Tuning a minibinder against a PadR family transcription regulator

A helix tyrosine, with several binder side chains gathered around its ring, is the landmark of this site on a PadR N-terminal domain-containing transcription regulator from Bacteroidota. The site also includes a strand rich in charged residues.

The target sequence is: MKKNALYKGTLQNIILKLLSTEVKMYGYQLTQRAKELTQGELEMTEGALYPILHKLEADGVIYSEIQKVNGRDRKYYLLTEKGKRQQKLHEAEMRSFIFNLNTIFSK

The starting binder, 84 residues long, is: EEYKMYKKLKKDKNGKEHLVGLLQAGPNVAYLMSADKDYLKSMMKKLKKLGLKVNNSILEFPPDGYMIEFKAKPKDFEKVKKLI

In silico complex, binder last:
Amino acid sequence: MKKNALYKGTLQNIILKLLSTEVKMYGYQLTQRAKELTQGELEMTEGALYPILHKLEADGVIYSEIQKVNGRDRKYYLLTEKGKRQQKLHEAEMRSFIFNLNTIFSK
Amino acid sequence: EEYKMYKKLKKDKNGKEHLVGLLQAGPNVAYLMSADKDYLKSMMKKLKKLGLKVNNSILEFPPDGYMIEFKAKPKDFEKVKKLI
């Protein structure tokens, strides 16, 4: 997965950003949204996604709840209050990083 | 890359193939994924016989699959890998 290597260091920040745009999201939804927003380039595998979700939950950044949807149990993830604050700080850092990369590559 | 993902193609009793996925997602947590819900129910019993704590919820794993969550250390992962 050569193209995903460019996103590798940013996956946790991407997941946090996506969770900040909705009240809650489930794992498949996160992967599909990331893929849509990147024109198919970012395809998060379950092996990349679920370890990040587990770490974020263990750190108190997100929490989960199970809801029955169409007869199936669906696990949703939501930002905690700590997670909302952390997402805002990390987004500011990421926007600065993106601005700097854009400056470098626009010369 | 400290955590492993193992995939195995299995046939059910009718010869239909499906992919089974086993993922170590943290130091003490793993997931087992399959489109075959009955297979997962049988694996939950086997995992409990191994002494592993298994979440009783069978979660959806879209588009058409299911997953179960259980507590497992990496050495338990190697034992479970032999069962699938």

The tyrosine is the target's Y50, and binder residues L23, A25, Y31 and M67 rest against it. Along the charged strand, the binder's E60 makes a backbone hydrogen bond with the target's D73 and a salt bridge with R74, while the backbone of binder G65 hydrogen bonds to target R72.

All structures and binding changes here are computed predictions, not measurements. Each variant is made from the best design so far, called the parent, and compared with it.

1. K7I with I58L is predicted to bind far worse. In the parent, binder K7 only grazes target E46, and I58 only grazes target D73, yet the variant cannot be placed reliably on the target. Such light contacts do not explain the loss, and neither substitution can be blamed individually.

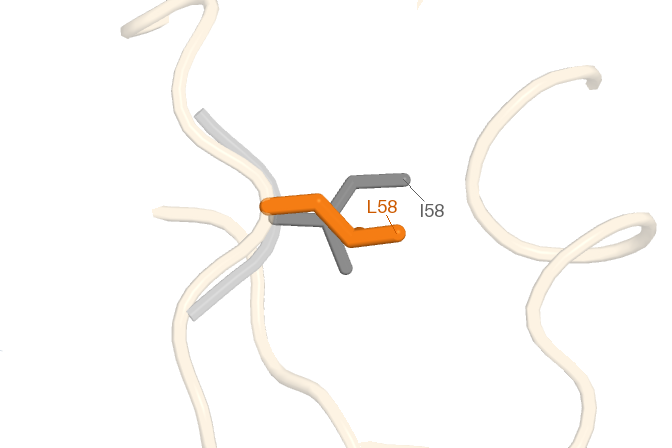
I58L, with the old side chain gray and the new one orange; target residues, blue in the close-ups, are too distant to appear here. In every panel, a dashed line is a polar contact in that particular model; only those that persist from model to model count as bonds in the text.

2. N28D with M33F leaves predicted binding essentially unchanged. The new loop aspartate just reaches the target's H54. On binder strand 3, phenylalanine lies against target E46 and Y50, where methionine only brushed E46. The extra packing brings no evident benefit, and the pair is not kept.

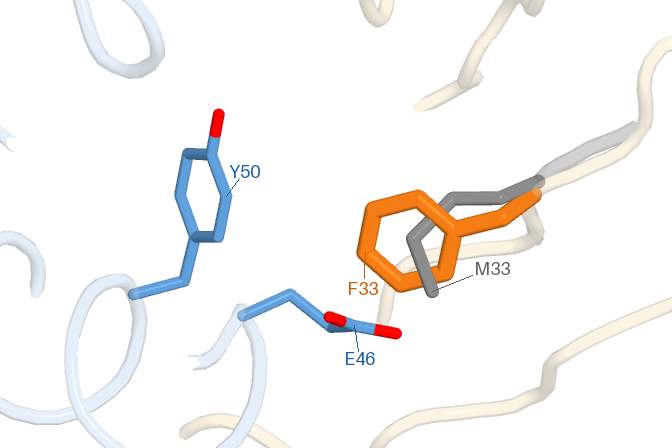
M33F beside the target's E46 and Y50.

3. N28D with G65R is computed to be unfavorable. D28 again sits at the edge of target H54. On strand 5, the arginine forms a salt bridge with target E46, but the glycine's backbone hydrogen bond to R72 disappears. Binder F61 and P62 gain packing, while A25 leaves target P51 and E60 stops packing against R74. Since N28D is tolerated in variant 2, G65R is the likelier cause.

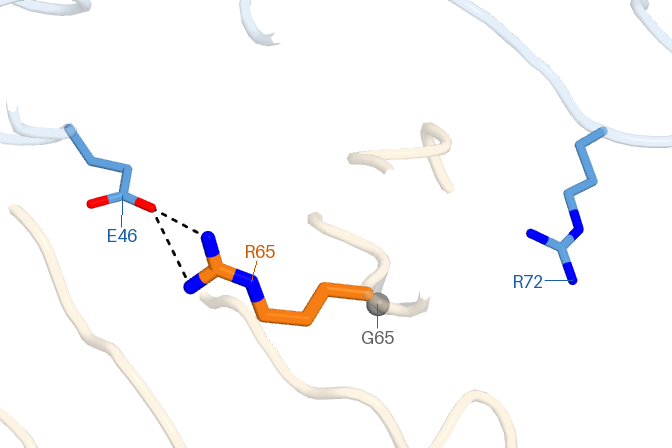
G65R with the target's E46 and R72.

4. P63W sharply reduces predicted binding. The loop proline makes only glancing contact with target R72, and the tryptophan variant has no dependable bound model. The loop may need proline's rigidity or lack room for an indole, but the contacts cannot settle this.

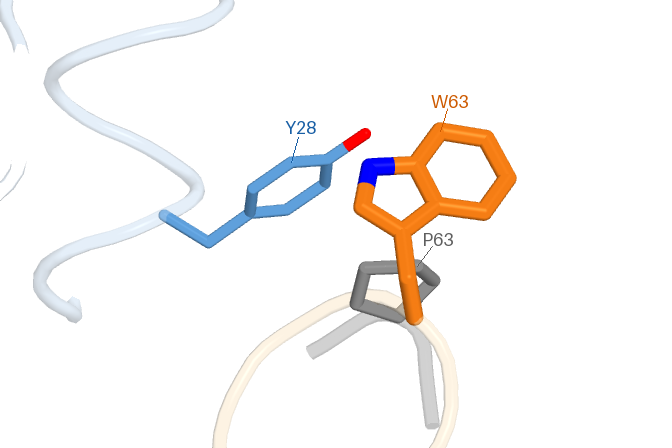
P63W near the target's Y28.

5. G26S is predicted to be deleterious. Either residue at this strand 2 position just skims target H54. Elsewhere, binder Y31 gains packing and a hydrogen bond with H54, while A25 loses target P51. Adding a side chain may shift how the sheet sits on the helix, at a cost the new hydrogen bond does not repay.

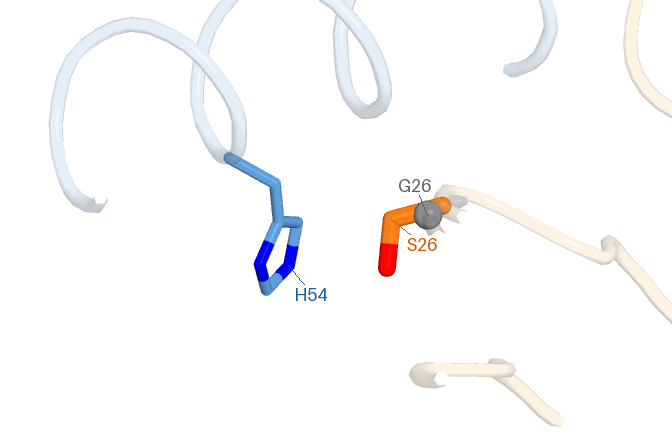
G26S next to the target's H54.

6. M33F alone is predicted to be neutral. As in variant 2, a marginal contact with target E46 becomes packing against both E46 and Y50. An aromatic ring apparently fits here without adding anything, so the parent keeps methionine.

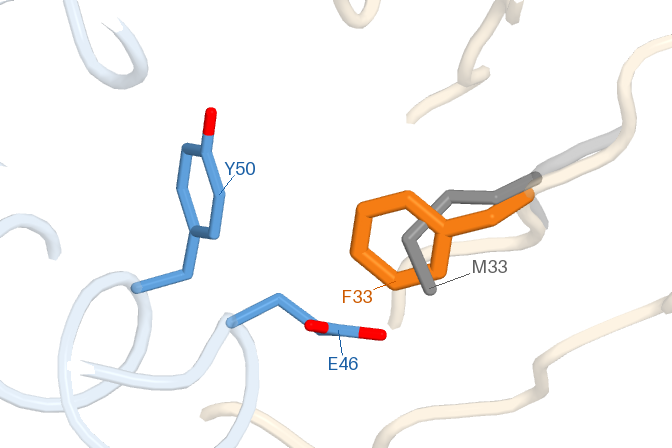
M33F as a single substitution, with target residues E46 and Y50.

7. G65K is predicted to bind worse. Like arginine, lysine pairs with target E46 and gives up the backbone hydrogen bond to R72. New contacts from binder S57 to target D73, and from F61 to target Y28, do not compensate. Both basic residues point to an unprofitable exchange in this parent.

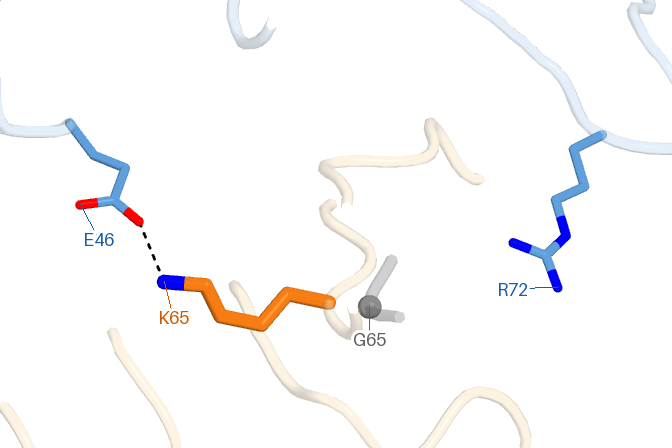
G65K shown with the target's E46 and R72.

8. With I58H and E60Y, predicted binding is reduced. H58 turns a faint contact with target D73 into a backbone hydrogen bond. Y60 keeps its own backbone bond to D73 and adds packing on target Y26, but cannot form glutamate's salt bridge with R74. Between them, binder L59 loses target I66 and K75. Removing an acid beside the target's arginines is a plausible cost, though the substitutions are not tested separately.

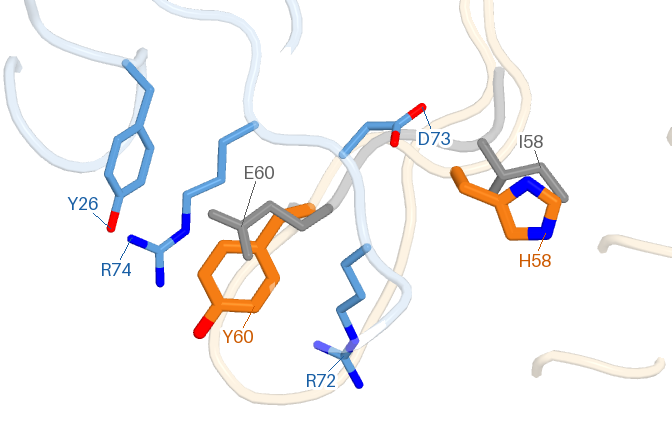
E60Y and I58H with target residues Y26, R72, D73 and R74.

9. Q24R with D64P is computed to be unfavorable. Binder position 24 stays at the fringe of target P51, and position 64 loses its slight contact with target R72. Binder F61 gains target Y50, but A25 comes off P51, as in variants 3 and 5. Either that shift or a constrained loop could be responsible.

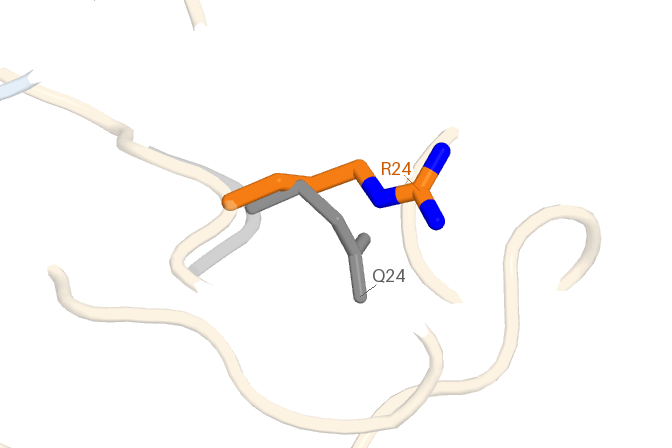
Q24R, with no target residue near enough to be drawn.

10. L23E with E60T is predicted to be strongly deleterious, and no convincing complex emerges. In the parent, L23 covers target G47 and Y50, while E60 engages the target strand from R72 to R74. The pair puts a charge into a nonpolar contact and removes one from a salt bridge, and either could do the damage.

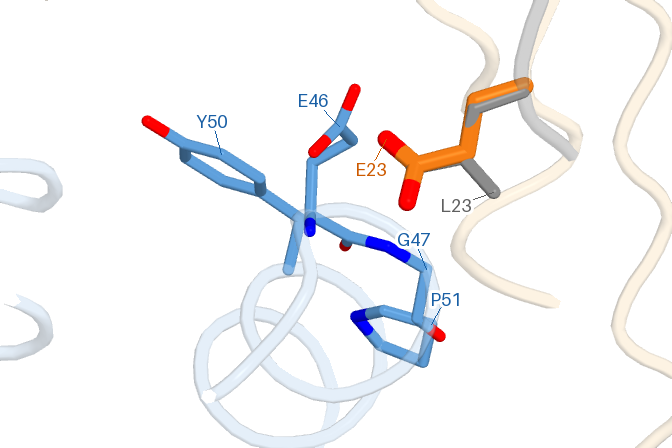
L23E overlaid on the parent's pose, with target residues E46, G47, Y50 and P51.

11. P62L improves predicted binding and gives a new parent. Both residues rest on target Y28, and the gains appear nearby: binder E60 adds a salt bridge to target R72, F61 meets target Y50, and P63 settles against Y28. Proline restricts the backbone and lacks an amide hydrogen, so replacing it may let strand 4 lie more comfortably against the target.

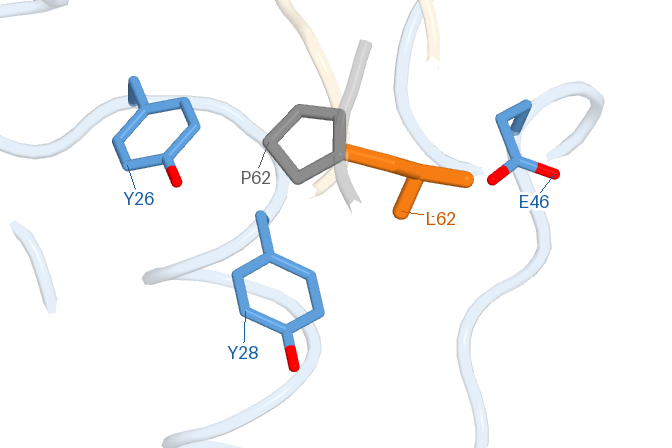
P62L among the target's Y26, Y28 and E46.

12. A25T with L62G is predicted to bind worse. Threonine keeps alanine's contact with target Y50 but loses P51, and glycine retains little of leucine's packing on target Y28. A salt bridge in the parent between binder D64 and target R72 also goes. Position 62 may need a side chain, although A25T could equally account for the result.

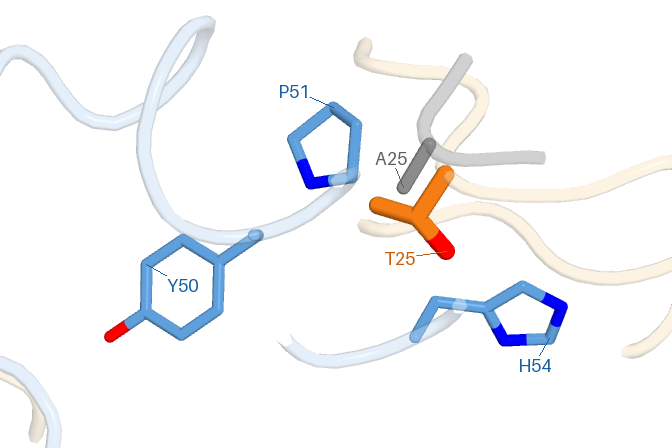
A25T with the target's Y50, P51 and H54.

13. M33Q reduces predicted binding. In this parent methionine lies against target E46, which glutamine scarcely reaches. Binder K7 gains a salt bridge to E46, while D64 loses its bridge to target R72. Taken with the neutral phenylalanine, this suggests that position 33 prefers a nonpolar side chain.

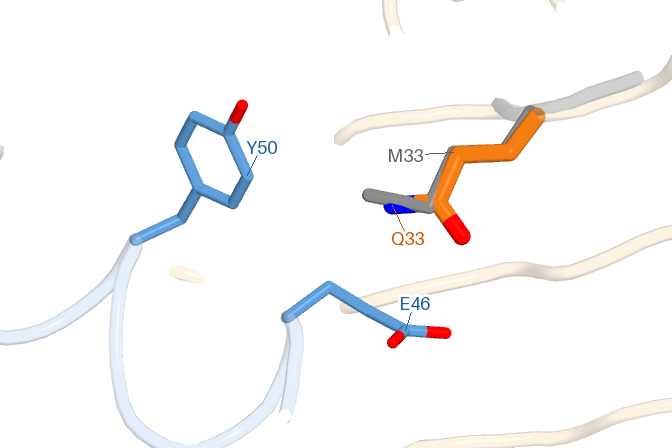
M33Q alongside target residues E46 and Y50.

14. L59F is computed to be unfavorable. On strand 4, phenylalanine keeps leucine's contacts with target I66, D73 and K75 and adds R74. The contacts alone do not explain the decline; perhaps a flat ring fits this surface less well than a branched aliphatic chain.

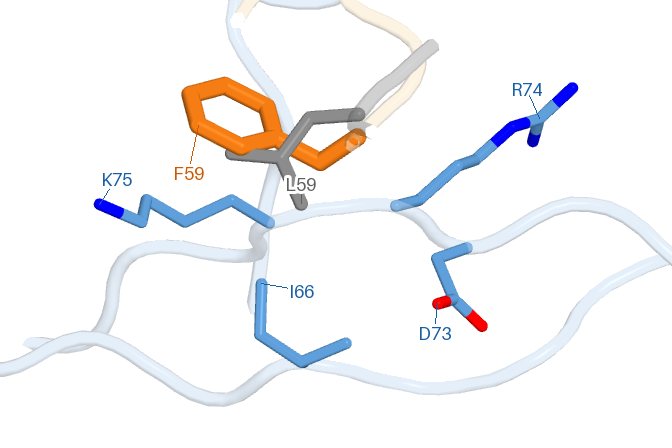
L59F against the target's I66, D73, R74 and K75.

15. With L23S, predicted binding is greatly reduced. The parent's strand 2 leucine sits over target G47, and serine leaves the binding mode uncertain. A helix glycine exposes a patch of backbone that a large nonpolar side chain can cover, and serine is probably too small and polar for that. This also makes L23E a credible culprit in variant 10.

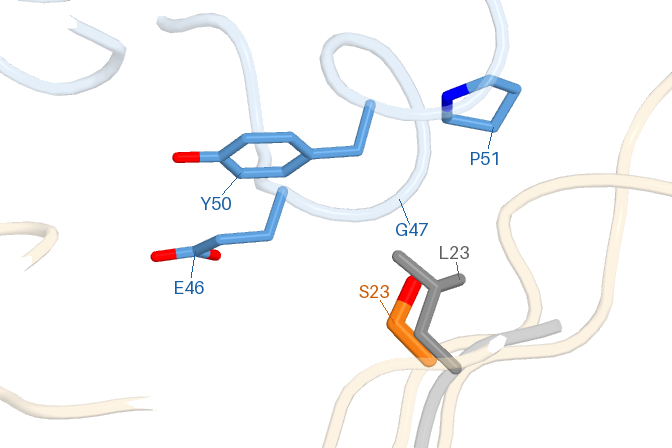
L23S with target residues E46, G47, Y50 and P51.

16. L62A is predicted to be beneficial and is carried forward. Alanine still packs against target Y28, and binder L23 now reaches target P51, although F61 leaves target Y50 and D64 loses its salt bridge to target R72. Leucine's bulk is evidently unnecessary, which supports the idea that variant 11 gains by removing proline.

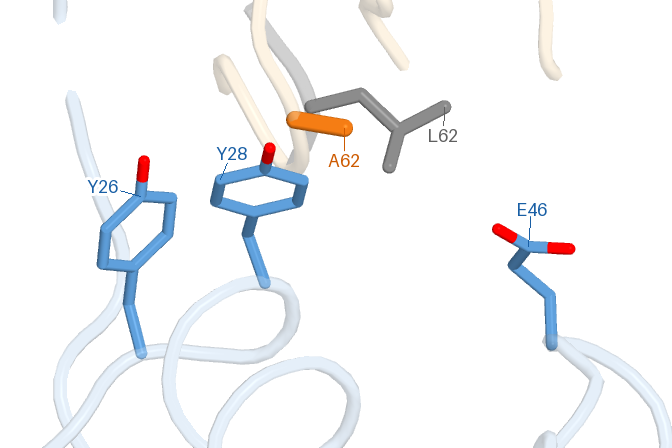
L62A beside the target's Y26, Y28 and E46.

17. F61S with G65R is predicted to bind better and becomes the parent. Serine preserves the backbone hydrogen bond that F61 by now makes with target Y28, but gives up the ring's packing on E46. Arginine takes over there, lying along E46 and forming a salt bridge, while binder E60 regains packing on target R74. The contrast with variants 3 and 7 has two possible explanations: G65 no longer has a hydrogen bond to lose, and the smaller serine may make room for arginine. Neither substitution is tested alone in this parent, so the credit belongs to the pair.

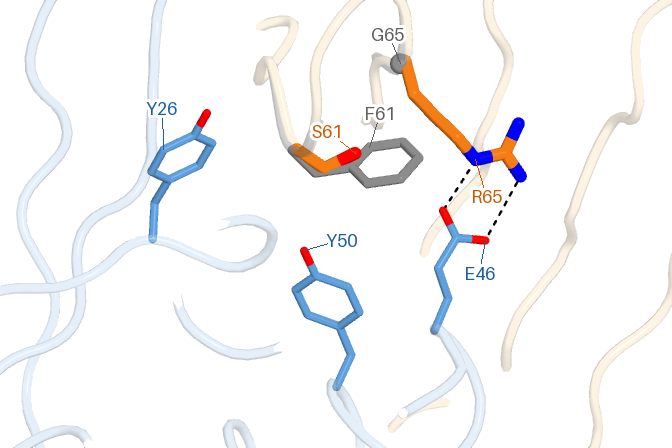
F61S and G65R with the target's Y26, E46 and Y50.

18. E1S with Y66F is predicted to be about neutral and is not kept. The binder's first residue makes no lasting target contact in either form. On strand 5, phenylalanine engages target R72 more fully than tyrosine does, without an evident benefit.

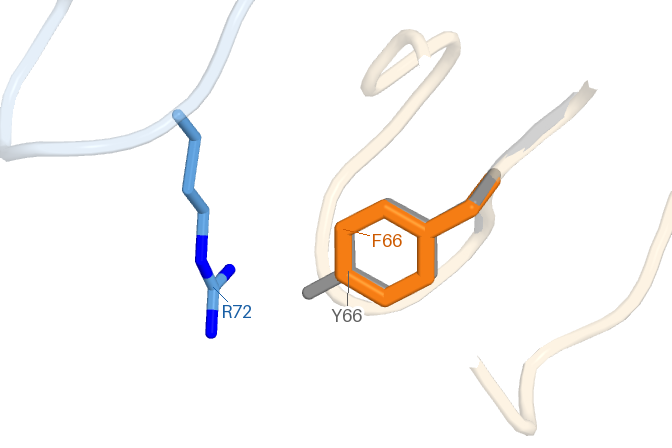
Y66F next to the target's R72.

The best design overall is variant 17, which carries F61S, P62A and G65R relative to the start. It is predicted to bind far better than the starting binder, with a confidently modelled interface.

Its sequence is: EEYKMYKKLKKDKNGKEHLVGLLQAGPNVAYLMSADKDYLKSMMKKLKKLGLKVNNSILESAPDRYMIEFKAKPKDFEKVKKLI

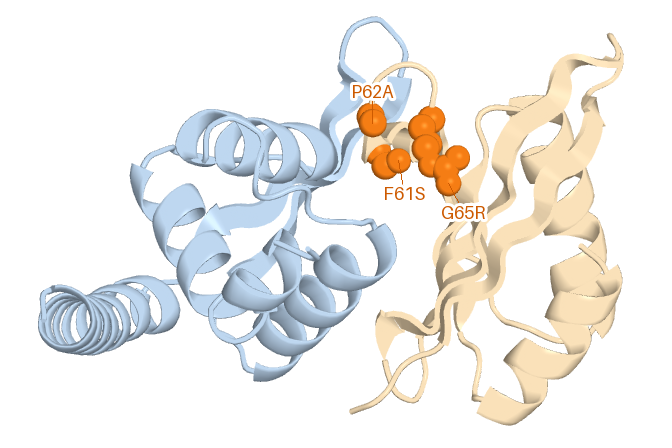
The whole final complex, with the target pale blue, the binder pale orange and the side chains that differ from the start as orange spheres.

Against this target, the predictions favor a largely nonpolar face over the helix bearing G47, Y50, P51 and H54. Binder L23 has the clearest support, covering G47 and P51. Y31 and M67 rest on Y50, and V29 on H54, though none of these is varied. Binder position 33 accepts methionine or phenylalanine.

Along the target's charged strand, the predictions favor leucine at binder position 59 and glutamate at 60, which combines a backbone bond to D73 with salt bridges to R72 and R74. The binder's untested E69 pairs with target K75. Near target Y28 and E46, the preferred arrangement is alanine at 62, proline at 63, and serine at 61 together with arginine at 65.

The models disfavor polar replacements for binder L23 or M33, phenylalanine at 59, proline at 62, tryptophan at 63 and serine at 26. They also disfavor a basic residue at 65 in the starting context, with F61 and P62 still present, so a substitution that fares badly once can be worth revisiting after its neighbors change.